The target is prephenate dehydratase from an unclassified Prevotella, possibly a single domain of the enzyme.

Target sequence: MCDPWNADSLRDLHQVDKASLVFAVPHEEGQLSQILSIFSFYKINLTKIQSLPIIGREWEYLFYVDVTYNDYIRYRQSIDAVRPLTKALKILGEYVAKN

Starting antibody Fv, with the heavy chain (HC) and light chain (LC) each numbered sequentially: VH: QVQLQQSGAELVRPGASVTLSCKASGYPLLNWVIHWVKQTPVHGLEWIGTILPVLGDTAYNQKFKGKAILTAGKSSSTAYMELRSLTSEDSAVYYCTGVFLDDEYWGQGTLVTVSA VL: DVVMTQTPLSLPVSLGDQASISCRSSQSLVLGDGTNLLHWYLQKPGQSPNLLIYKASNRASGVPDRFSGSGSGTDFTLKISRVEAEDLGVYFCSQDFTSEDTFGGGTKLEIK

This is the structural model for those sequences.
């Protein structure tokens, strides 16, 4: 259950609408598709996804993902929802996108 | 074969409740996002709500809060929608539709008729 | 709620004609990166809706290239370059820009 105080109490004065993420995922059937379903549910538009195998961990991949969104609160909810399915999820940056 | 298969038509009385089902095949329900849509001649297509089976999270159109309850059975690979306190306004065709790997699939629809 | 207004409500055409359907939203549907969250569906008689065009201009898998979408912001157009008998049905636009998805009222494509 999302914390409604987190949803309302940290309104972003910069109105960011883009983010860059990195996370590791075990190379298991269906794991990436579940992560994509979470982003879809929260109305998060993926604009870039790049995968790299992790040296020494042949069953894990590192994903670099760019997203755009129109609701910062929903975007942060999506991060909270995705994090348990990943290892070492990091937000590399949050930005205002230029068209 | 990837598809969404809906339960059969329902004829129900006012005041009752009904539960409609939407079975996902080809891939486990956990890989889907499932939306429910109502269709009537008067109002056209209306989004009812969305369920994310992997987490059990739901989002509802404000108009349908309290009317519709979305759940999912992970082991049965089936999404469910309960419609409560039925009235003639609830007579409609109800669709489930889902996104899997950026492709969109629609069930065949379930006709619900509410008649005294 | 975002209101989606389609015109015309009914569009009679002859086979082989071009058809054009308009959808206007009550607010902009464009993300900061230029992506428009506007989609088009066709519901053929006796069938469920099927996605035709997503994000204003991208054809869904299996959709013939005679279908094209254009527009940005609040004004969107679906064009059929050469209408065929199997194109008969009701066309809907939709938006998923806001937390509550909404649909246009539909445009019935009729063969004269």
């Amino acid at each position: 259950m999302c914390d409604p105080w987190n949803a309302d109490s940290l309104r972003d004065l910069h109105q960011v609408d883009k983010a860059s993420l990195v996370f590791a995922v075990p190379h298991e059937e269906g794991q990436l598709s579940q992560i994509l379903s979470i982003f879809s549910f929260y109305k998060i538009n993926l604009t870039k996804i790049q995968s790299l195998p992790i040296i020494g961990r042949e069953w894990e991949y590192l994903f670099y993902v760019d997203v755009t969104y129109n609701d910062y609160i929903r975007y942060r909810q999506s991060i909270d929802a995705v994090r348990p399915l990943t290892k070492a999820l990091k937000i590399l940056g949050e930005y205002v996108a230029k068209n | 074969q990837v598809q969404l298969q809906q339960s059969g038509a329902e004829l129900v009385r006012p005041g009752a409740s009904v539960t409609l089902s939407c079975k996902a095949s080809g891939y486990p329900l956990l890989n889907w996002v499932i939306h429910w849509v109502k269709q009537t001649p008067v109002h056209g297509l209306e989004w009812i709500g969305t369920i994310l089976p992997v987490l059990g999270d739901t989002a509802y159109n404000q108009k349908f809060k309290g009317k519709a309850i979305l759940t999912a059975g992970k082991s049965s690979s089936t999404a469910y929608m309960e419609l409560r306190s039925l009235t003639s306004e609830d007579s409609a065709v109800y669709y489930c539709t889902g996104v899997f790997l950026d492709d969109e699939y629609w069930g065949q629809g379930t006709l619900v008729t509410v008649s005294a | 709620d975002v209101v989606m207004t389609q015109t015309p409500l009914s569009l009679p055409v002859s086979l082989g004609d071009q058809a054009s359907i308009s959808c206007r939203s009550s607010q902009s549907l464009v993300l900061g990166d230029g992506t428009n969250l506007l989609h088009w569906y066709l519901q053929k008689p006796g069938q469920s809706p099927n996605l035709l065009i997503y994000k204003a201009s991208n054809r869904a898998s299996g959709v013939p290239d005679r279908f094209s979408g254009s527009g940005s912001g609040t004004d969107f157009t679906l064009k059929i370059s050469r209408v065929e008998a199997e194109d008969l049905g009701v066309y809907f636009c939709s938006q998923d820009f806001t937390s509550e998805d909404t649909f246009g009222g539909g445009t019935k494509l009729e063969i004269k």

Every structure and outcome here was computed, and no binding was measured.

## Mutant 1: HC N31F/L55Y

HC N31, in CDR-H1, hydrogen-bonded to target S33, while HC L55, in CDR-H2, rested against target I38 and A81. With both replaced by aromatics, the modelled interaction stayed about the same.

F31 met target G30 and Q34 and made backbone hydrogen bonds to S33 and S37. Y55 kept the leucine's partners and bonded to the A81 backbone. Lost contacts, HC V33 with target F41 and HC V54 with I38, may have offset these gains. The starting design remained the current lead.

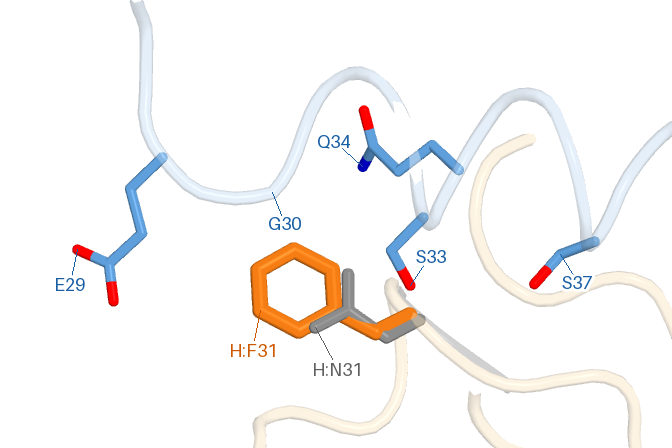
HC N31F near target E29, G30, S33, Q34 and S37, with the old side chain gray, the new one orange and the target blue. In every panel, a dashed line is a polar contact in that particular model; only those that persist from model to model count as bonds in the text.

## Mutant 2: HC L30M

HC L30, in CDR-H1, only grazed target Q34. Methionine made no real difference to the modelled interaction and was not kept. It brushed target Q34 and S37, while HC N31 lost its hydrogen bond to S33. This position was probably too peripheral for the swap to matter.

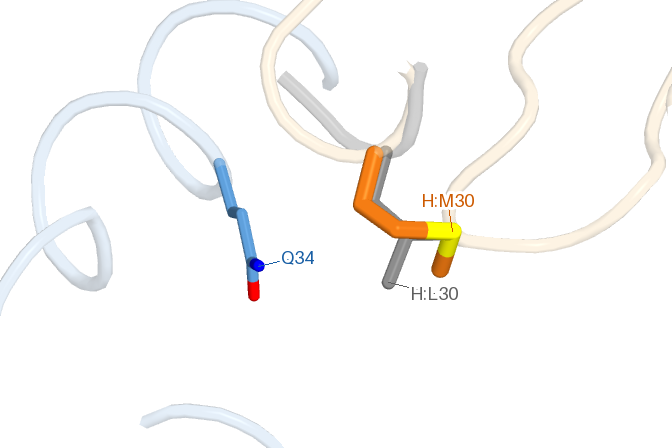
HC L30M beside target Q34.

## Mutant 3: HC D102N

HC D102, in CDR-H3, had no lasting contact with the target. Changing it to asparagine strengthened the modelled interaction, and this mutant became the current lead.

N102 made no lasting contact either, and HC V33 lost touch with target F41, so the contacts do not explain the gain. Removing a negative charge may have helped indirectly.

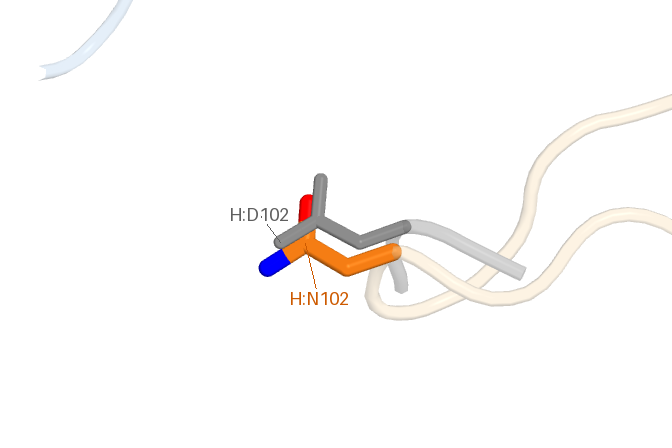
HC D102N, with no target residue close enough to draw.

## Mutant 4: LC L31M

LC L31, in CDR-L1, lay against N45 on a target strand and Y69 and N70 in a loop. The modelled interaction got weaker with methionine, so the current lead stood. M31 kept N45 and Y69 but traded N70 for T68. Leucine's branched tip may fit this patch better than a flexible, unbranched chain.

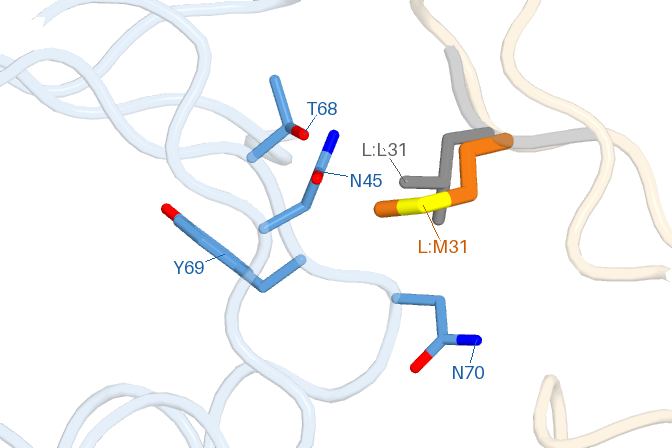
LC L31M with target N45, T68, Y69 and N70.

## Mutant 5: HC L30Q and LC L31N

This mutant made two leucines polar: HC L30, which skimmed target Q34 and S37, and LC L31, which covered target N45, Y69 and N70. The modelled interaction became much weaker, and both mutations were dropped.

Q30 still grazed Q34. N31 gave up the leucine's packing for a hydrogen bond to target T68, LC D33 switched its own bond from T68 to N45, and HC V33 regained F41. The lost packing is the likelier cause, though neither mutation was tested alone.

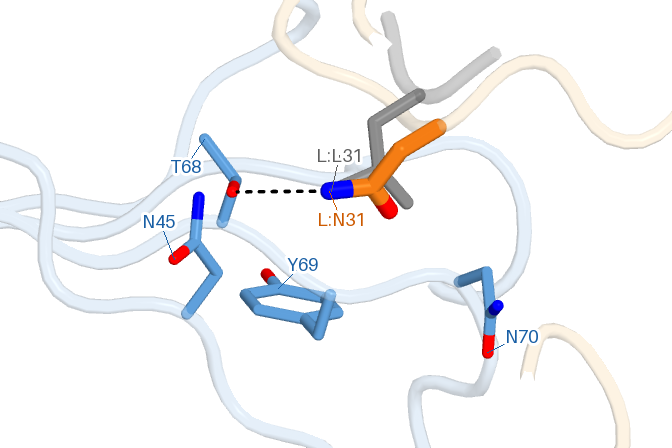
LC L31N with target N45, T68, Y69 and N70.

## Mutant 6: HC L52I

HC L52, in CDR-H2, sat against S37, I38 and F41 on a target helix. Its isomer isoleucine weakened the modelled interaction and was set aside.

I52 held S37 and F41 but lost I38, although HC N31 gained a backbone hydrogen bond to S37. Both side chains are hydrophobic and equal in size, so the position of the branch probably mattered.

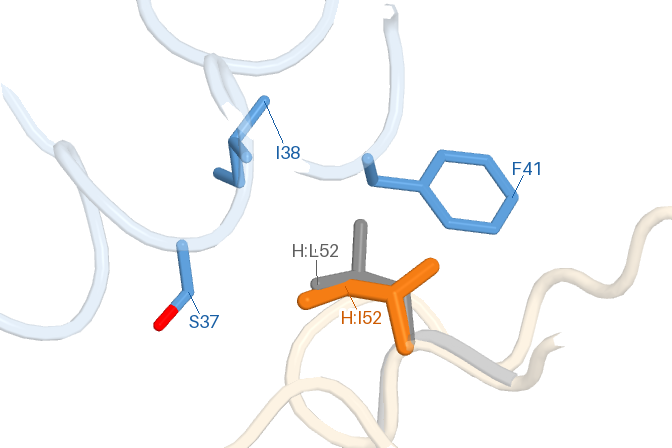
HC L52I against target S37, I38 and F41.

## Mutant 7: HC L30P and LC F97L

HC L30 lightly touched target Q34 and S37. LC F97, in CDR-L3, leaned on target N70 and hydrogen-bonded to it through the backbone. Together, the mutations gave a weaker modelled interaction, and neither was kept.

P30 brushed only Q34, and L97 stayed against N70 without the hydrogen bond. The aromatic ring may have helped position the LC backbone, or proline may have strained CDR-H1.

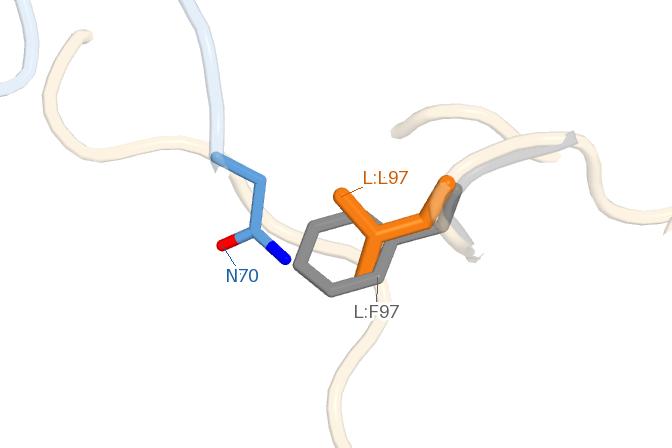
LC F97L next to target N70.

## Mutant 8: LC L37K

LC L37, in CDR-L1, made no persistent target contact. With lysine there, the modelled interaction grew stronger, and the mutation joined HC D102N in the current lead.

K37 only just reached target K43, another positive residue, which does not account for the gain. An effect on the antibody's own nearby acidic residues is one possibility.

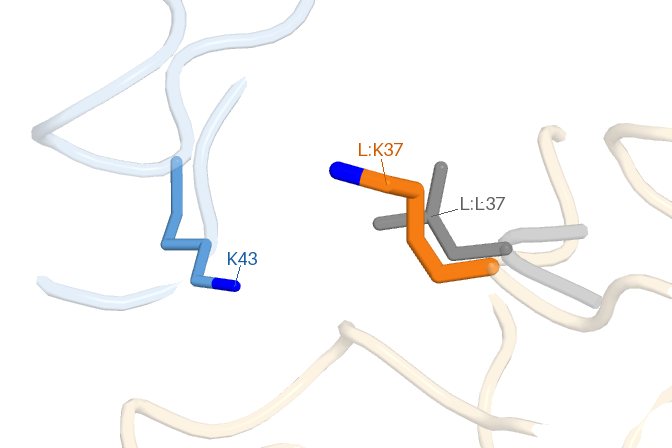
LC L37K near target K43.

## Mutant 9: LC G32K

LC G32, in CDR-L1, lay just within reach of target D17 and the C-terminal A97, K98 and N99. Lysine left the modelled interaction far weaker and was discarded.

K32 did settle against D17 and form a salt bridge. However, glycine allows backbone angles and close approaches that other residues cannot easily match, and losing these may have cost more than an ion pair could repay.

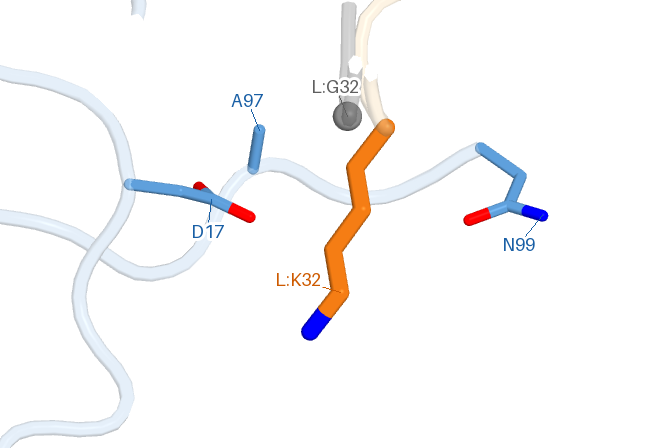
LC G32K with target D17, A97 and N99.

## Mutant 10: HC N31D/L52P

In the current lead, HC N31 rested on target S33, and HC L52 spanned target S37, I38 and F41. The double mutation weakened the modelled interaction and went no further.

D31 stayed on S33, but P52 retained only F41. HC L55 picked up F41, while HC D57 lost both that ring and its hydrogen bond to target Y42. Proline plausibly reshaped CDR-H2, though this mutant could not clear the aspartate of blame.

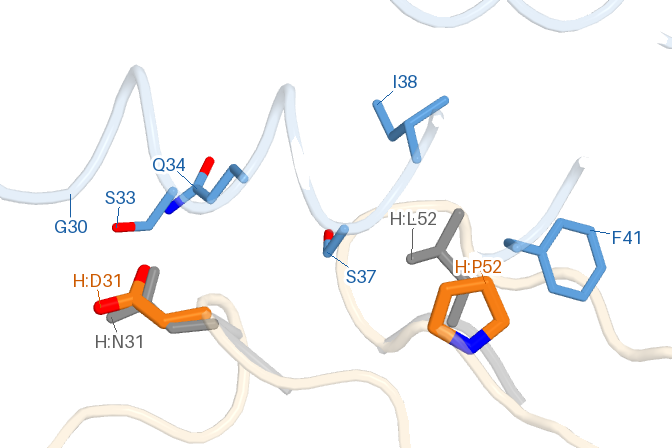
HC N31D/L52P with target G30, S33, Q34, S37, I38 and F41.

## Mutant 11: HC Y27F

HC Y27, in CDR-H1, had no regular partner on the target. Removing its hydroxyl left the modelled interaction essentially unchanged, and tyrosine stayed. F27 made only glancing contact with target E29, suggesting that the hydroxyl mattered little here.

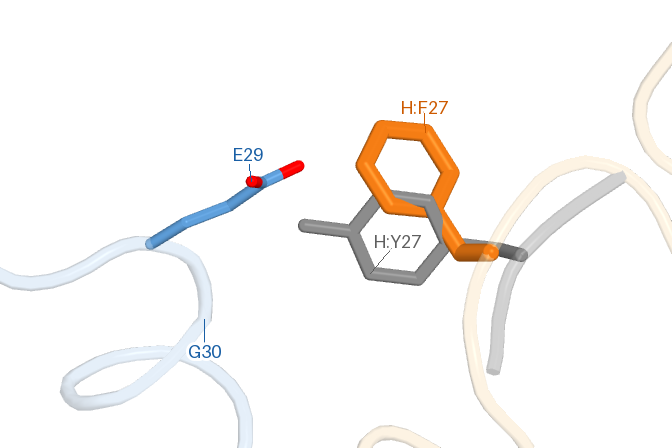
HC Y27F near target E29 and G30.

## Mutant 12: LC D33G

LC D33, in CDR-L1, touched and hydrogen-bonded to T68 on a target strand. The modelled interaction held level with glycine, so the current lead was retained. G33 made a backbone hydrogen bond to target N99 instead, which may have made up for the missing side chain.

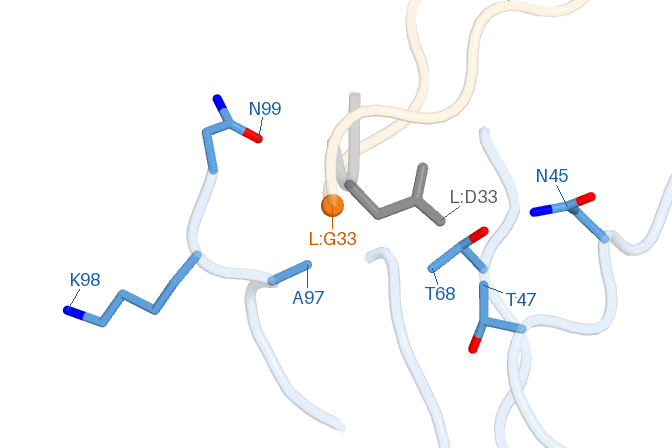
LC D33G with target N45, T47, T68, A97, K98 and N99.

## Mutant 13: HC W32L/V54L

HC W32, in CDR-H1, grazed target S37, and HC V54, in CDR-H2, contacted target Q34 and I38. Leucine at both positions produced a stronger modelled interaction, and the pair entered the current lead.

L54 kept the valine's partners, while L32 had no lasting target contact. Elsewhere, HC V33 gained target S40 and HC F100 gained S33 and L36, although HC A59 lost F41. Removing the bulky tryptophan may have let the helix settle against CDR-H3, or the longer L54 may have improved the fit. The credit belongs to the pair.

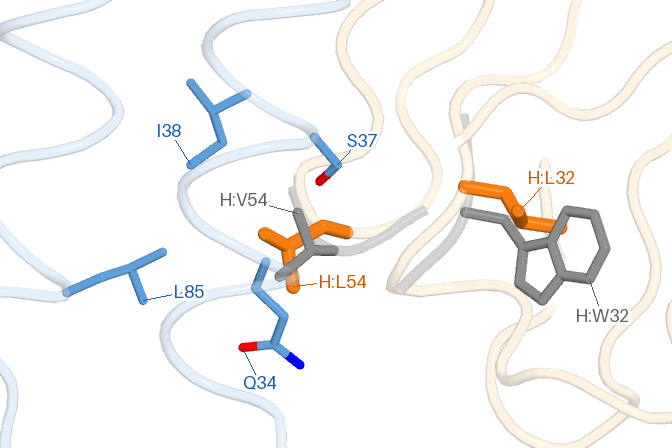
HC V54L/W32L with target Q34, S37, I38 and L85.

## Mutant 14: LC L31I

LC L31 still lay across target N45, Y69 and N70. Isoleucine made the modelled interaction weaker, so leucine remained.

I31 kept only N70, and LC T35 lost its hydrogen bond to N45. Like methionine and asparagine, isoleucine failed to cover the same patch, suggesting that leucine's shape counted and that hydrophobicity alone was not enough.

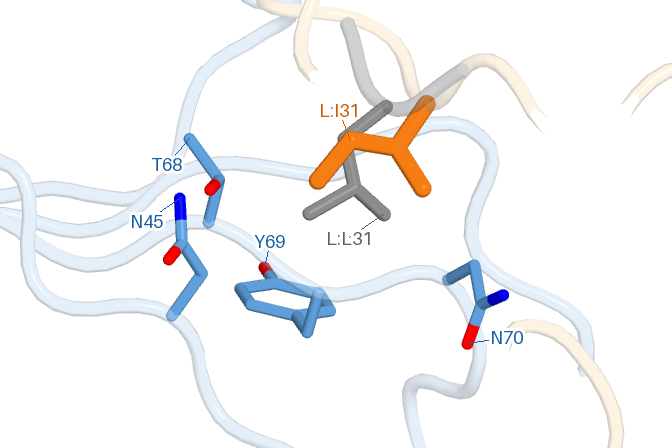
LC L31I with target N45, T68, Y69 and N70.

## Mutant 15: HC L54Y

The recently added HC L54 touched target Q34 and I38. Tyrosine neither strengthened nor weakened the modelled interaction appreciably and was not adopted.

Y54 kept Q34 and exchanged I38 for L85 on another target helix. HC N31 gained a backbone hydrogen bond to target S37, while LC D96 lost one to K43. These trades apparently balanced out.

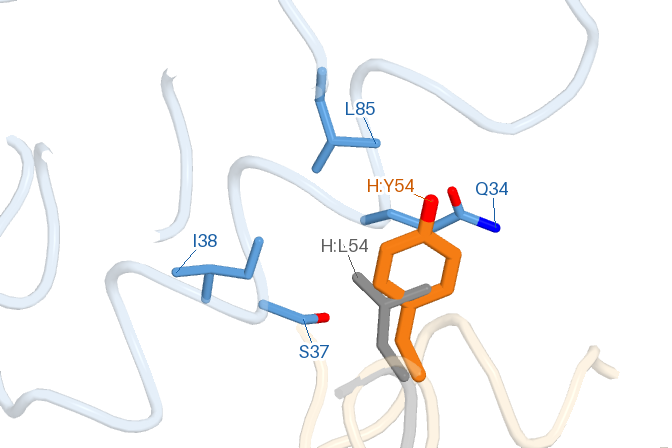
HC L54Y with target Q34, S37, I38 and L85.

## Mutant 16: HC N31D

HC N31, still resting on target S33, was changed to aspartate on its own. The modelled interaction was about as strong as before, and asparagine was retained. The similarly shaped D31 kept the S33 contact. This points to L52P as the problem in mutant 10, although the current lead had changed since then.

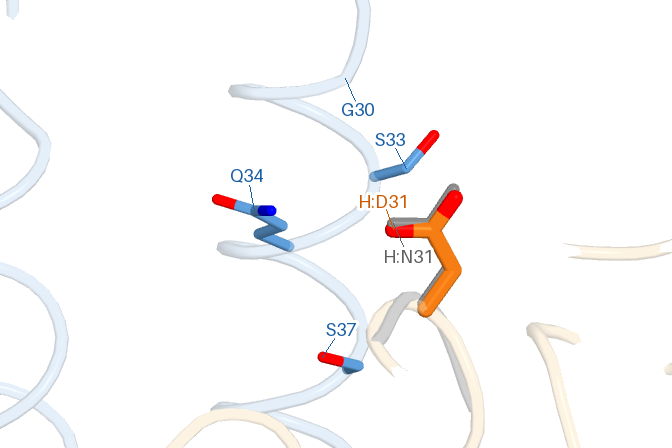
HC N31D with target G30, S33, Q34 and S37.

## Mutant 17: HC L52F and LC F97L

HC L52 contacted target S37, I38 and F41, and LC F97 met target N70 through both packing and a backbone hydrogen bond. This combination weakened the modelled interaction sharply and was rejected.

F52 kept the leucine's partners, but its neighbors shifted. HC V33 lost target S40, HC L54 lost I38, and HC N31 left S33 for hydrogen bonds to Q34 and S37. L97 again lacked the bond to N70. The larger ring at HC 52 may have crowded the helix, but its effect cannot be separated from that of LC F97L.

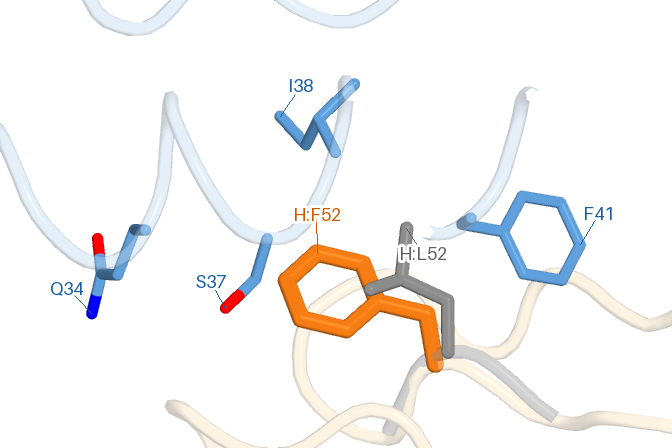
HC L52F with target Q34, S37, I38 and F41.

## What the target wants

The best design carried HC W32L/V54L/D102N and LC L37K. Its modelled interaction was much stronger than the starting design's, and its interface was predicted with confidence.

Final sequences: VH: QVQLQQSGAELVRPGASVTLSCKASGYPLLNLVIHWVKQTPVHGLEWIGTILPLLGDTAYNQKFKGKAILTAGKSSSTAYMELRSLTSEDSAVYYCTGVFLNDEYWGQGTLVTVSA VL: DVVMTQTPLSLPVSLGDQASISCRSSQSLVLGDGTNKLHWYLQKPGQSPNLLIYKASNRASGVPDRFSGSGSGTDFTLKISRVEAEDLGVYFCSQDFTSEDTFGGGTKLEIK

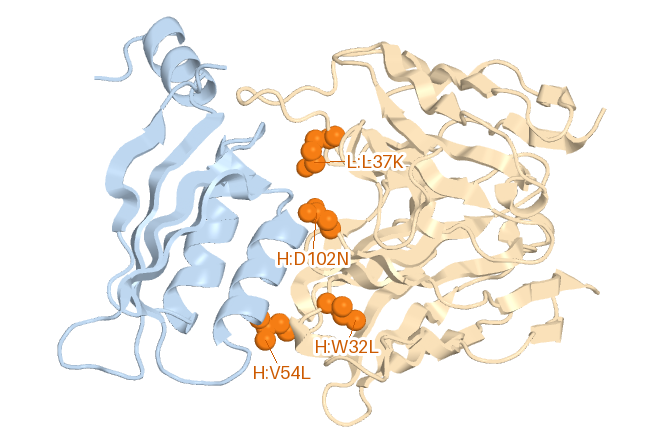
The final complex, with the target pale blue, the antibody pale orange and the side chains changed from the start as orange spheres.

The predictions favor a largely hydrophobic HC surface along the target helix from S33 to Y42. HC V33, T50, L52 and D57 surrounded target F41, with D57 also hydrogen-bonding to Y42. HC L52, L54 and L55 covered target I38, and HC F100 and L101 met L36. Leucine was preferred at HC 52, whereas HC 54 accepted leucine or tyrosine and HC 31 accepted asparagine or aspartate.

On the LC side, the predictions favor leucine at 31 against target N45, Y69 and N70, glycine at 32 and, less certainly, phenylalanine at 97 beside target N70. Polar partners completed this side: LC D33, T35 and K55 hydrogen-bonded to target N45, while target K43 took a backbone bond from LC D96 and a salt bridge from LC D101. Of these, D33 could give way to glycine. Positions with little or no contact mattered too, with asparagine favored at HC 102 and lysine at LC 37.

The predictions argue against reshaping HC L52 or LC L31, even conservatively, and against giving up LC G32 for a salt bridge. New polar contacts did not deliver a predicted gain when they came at the expense of existing fit.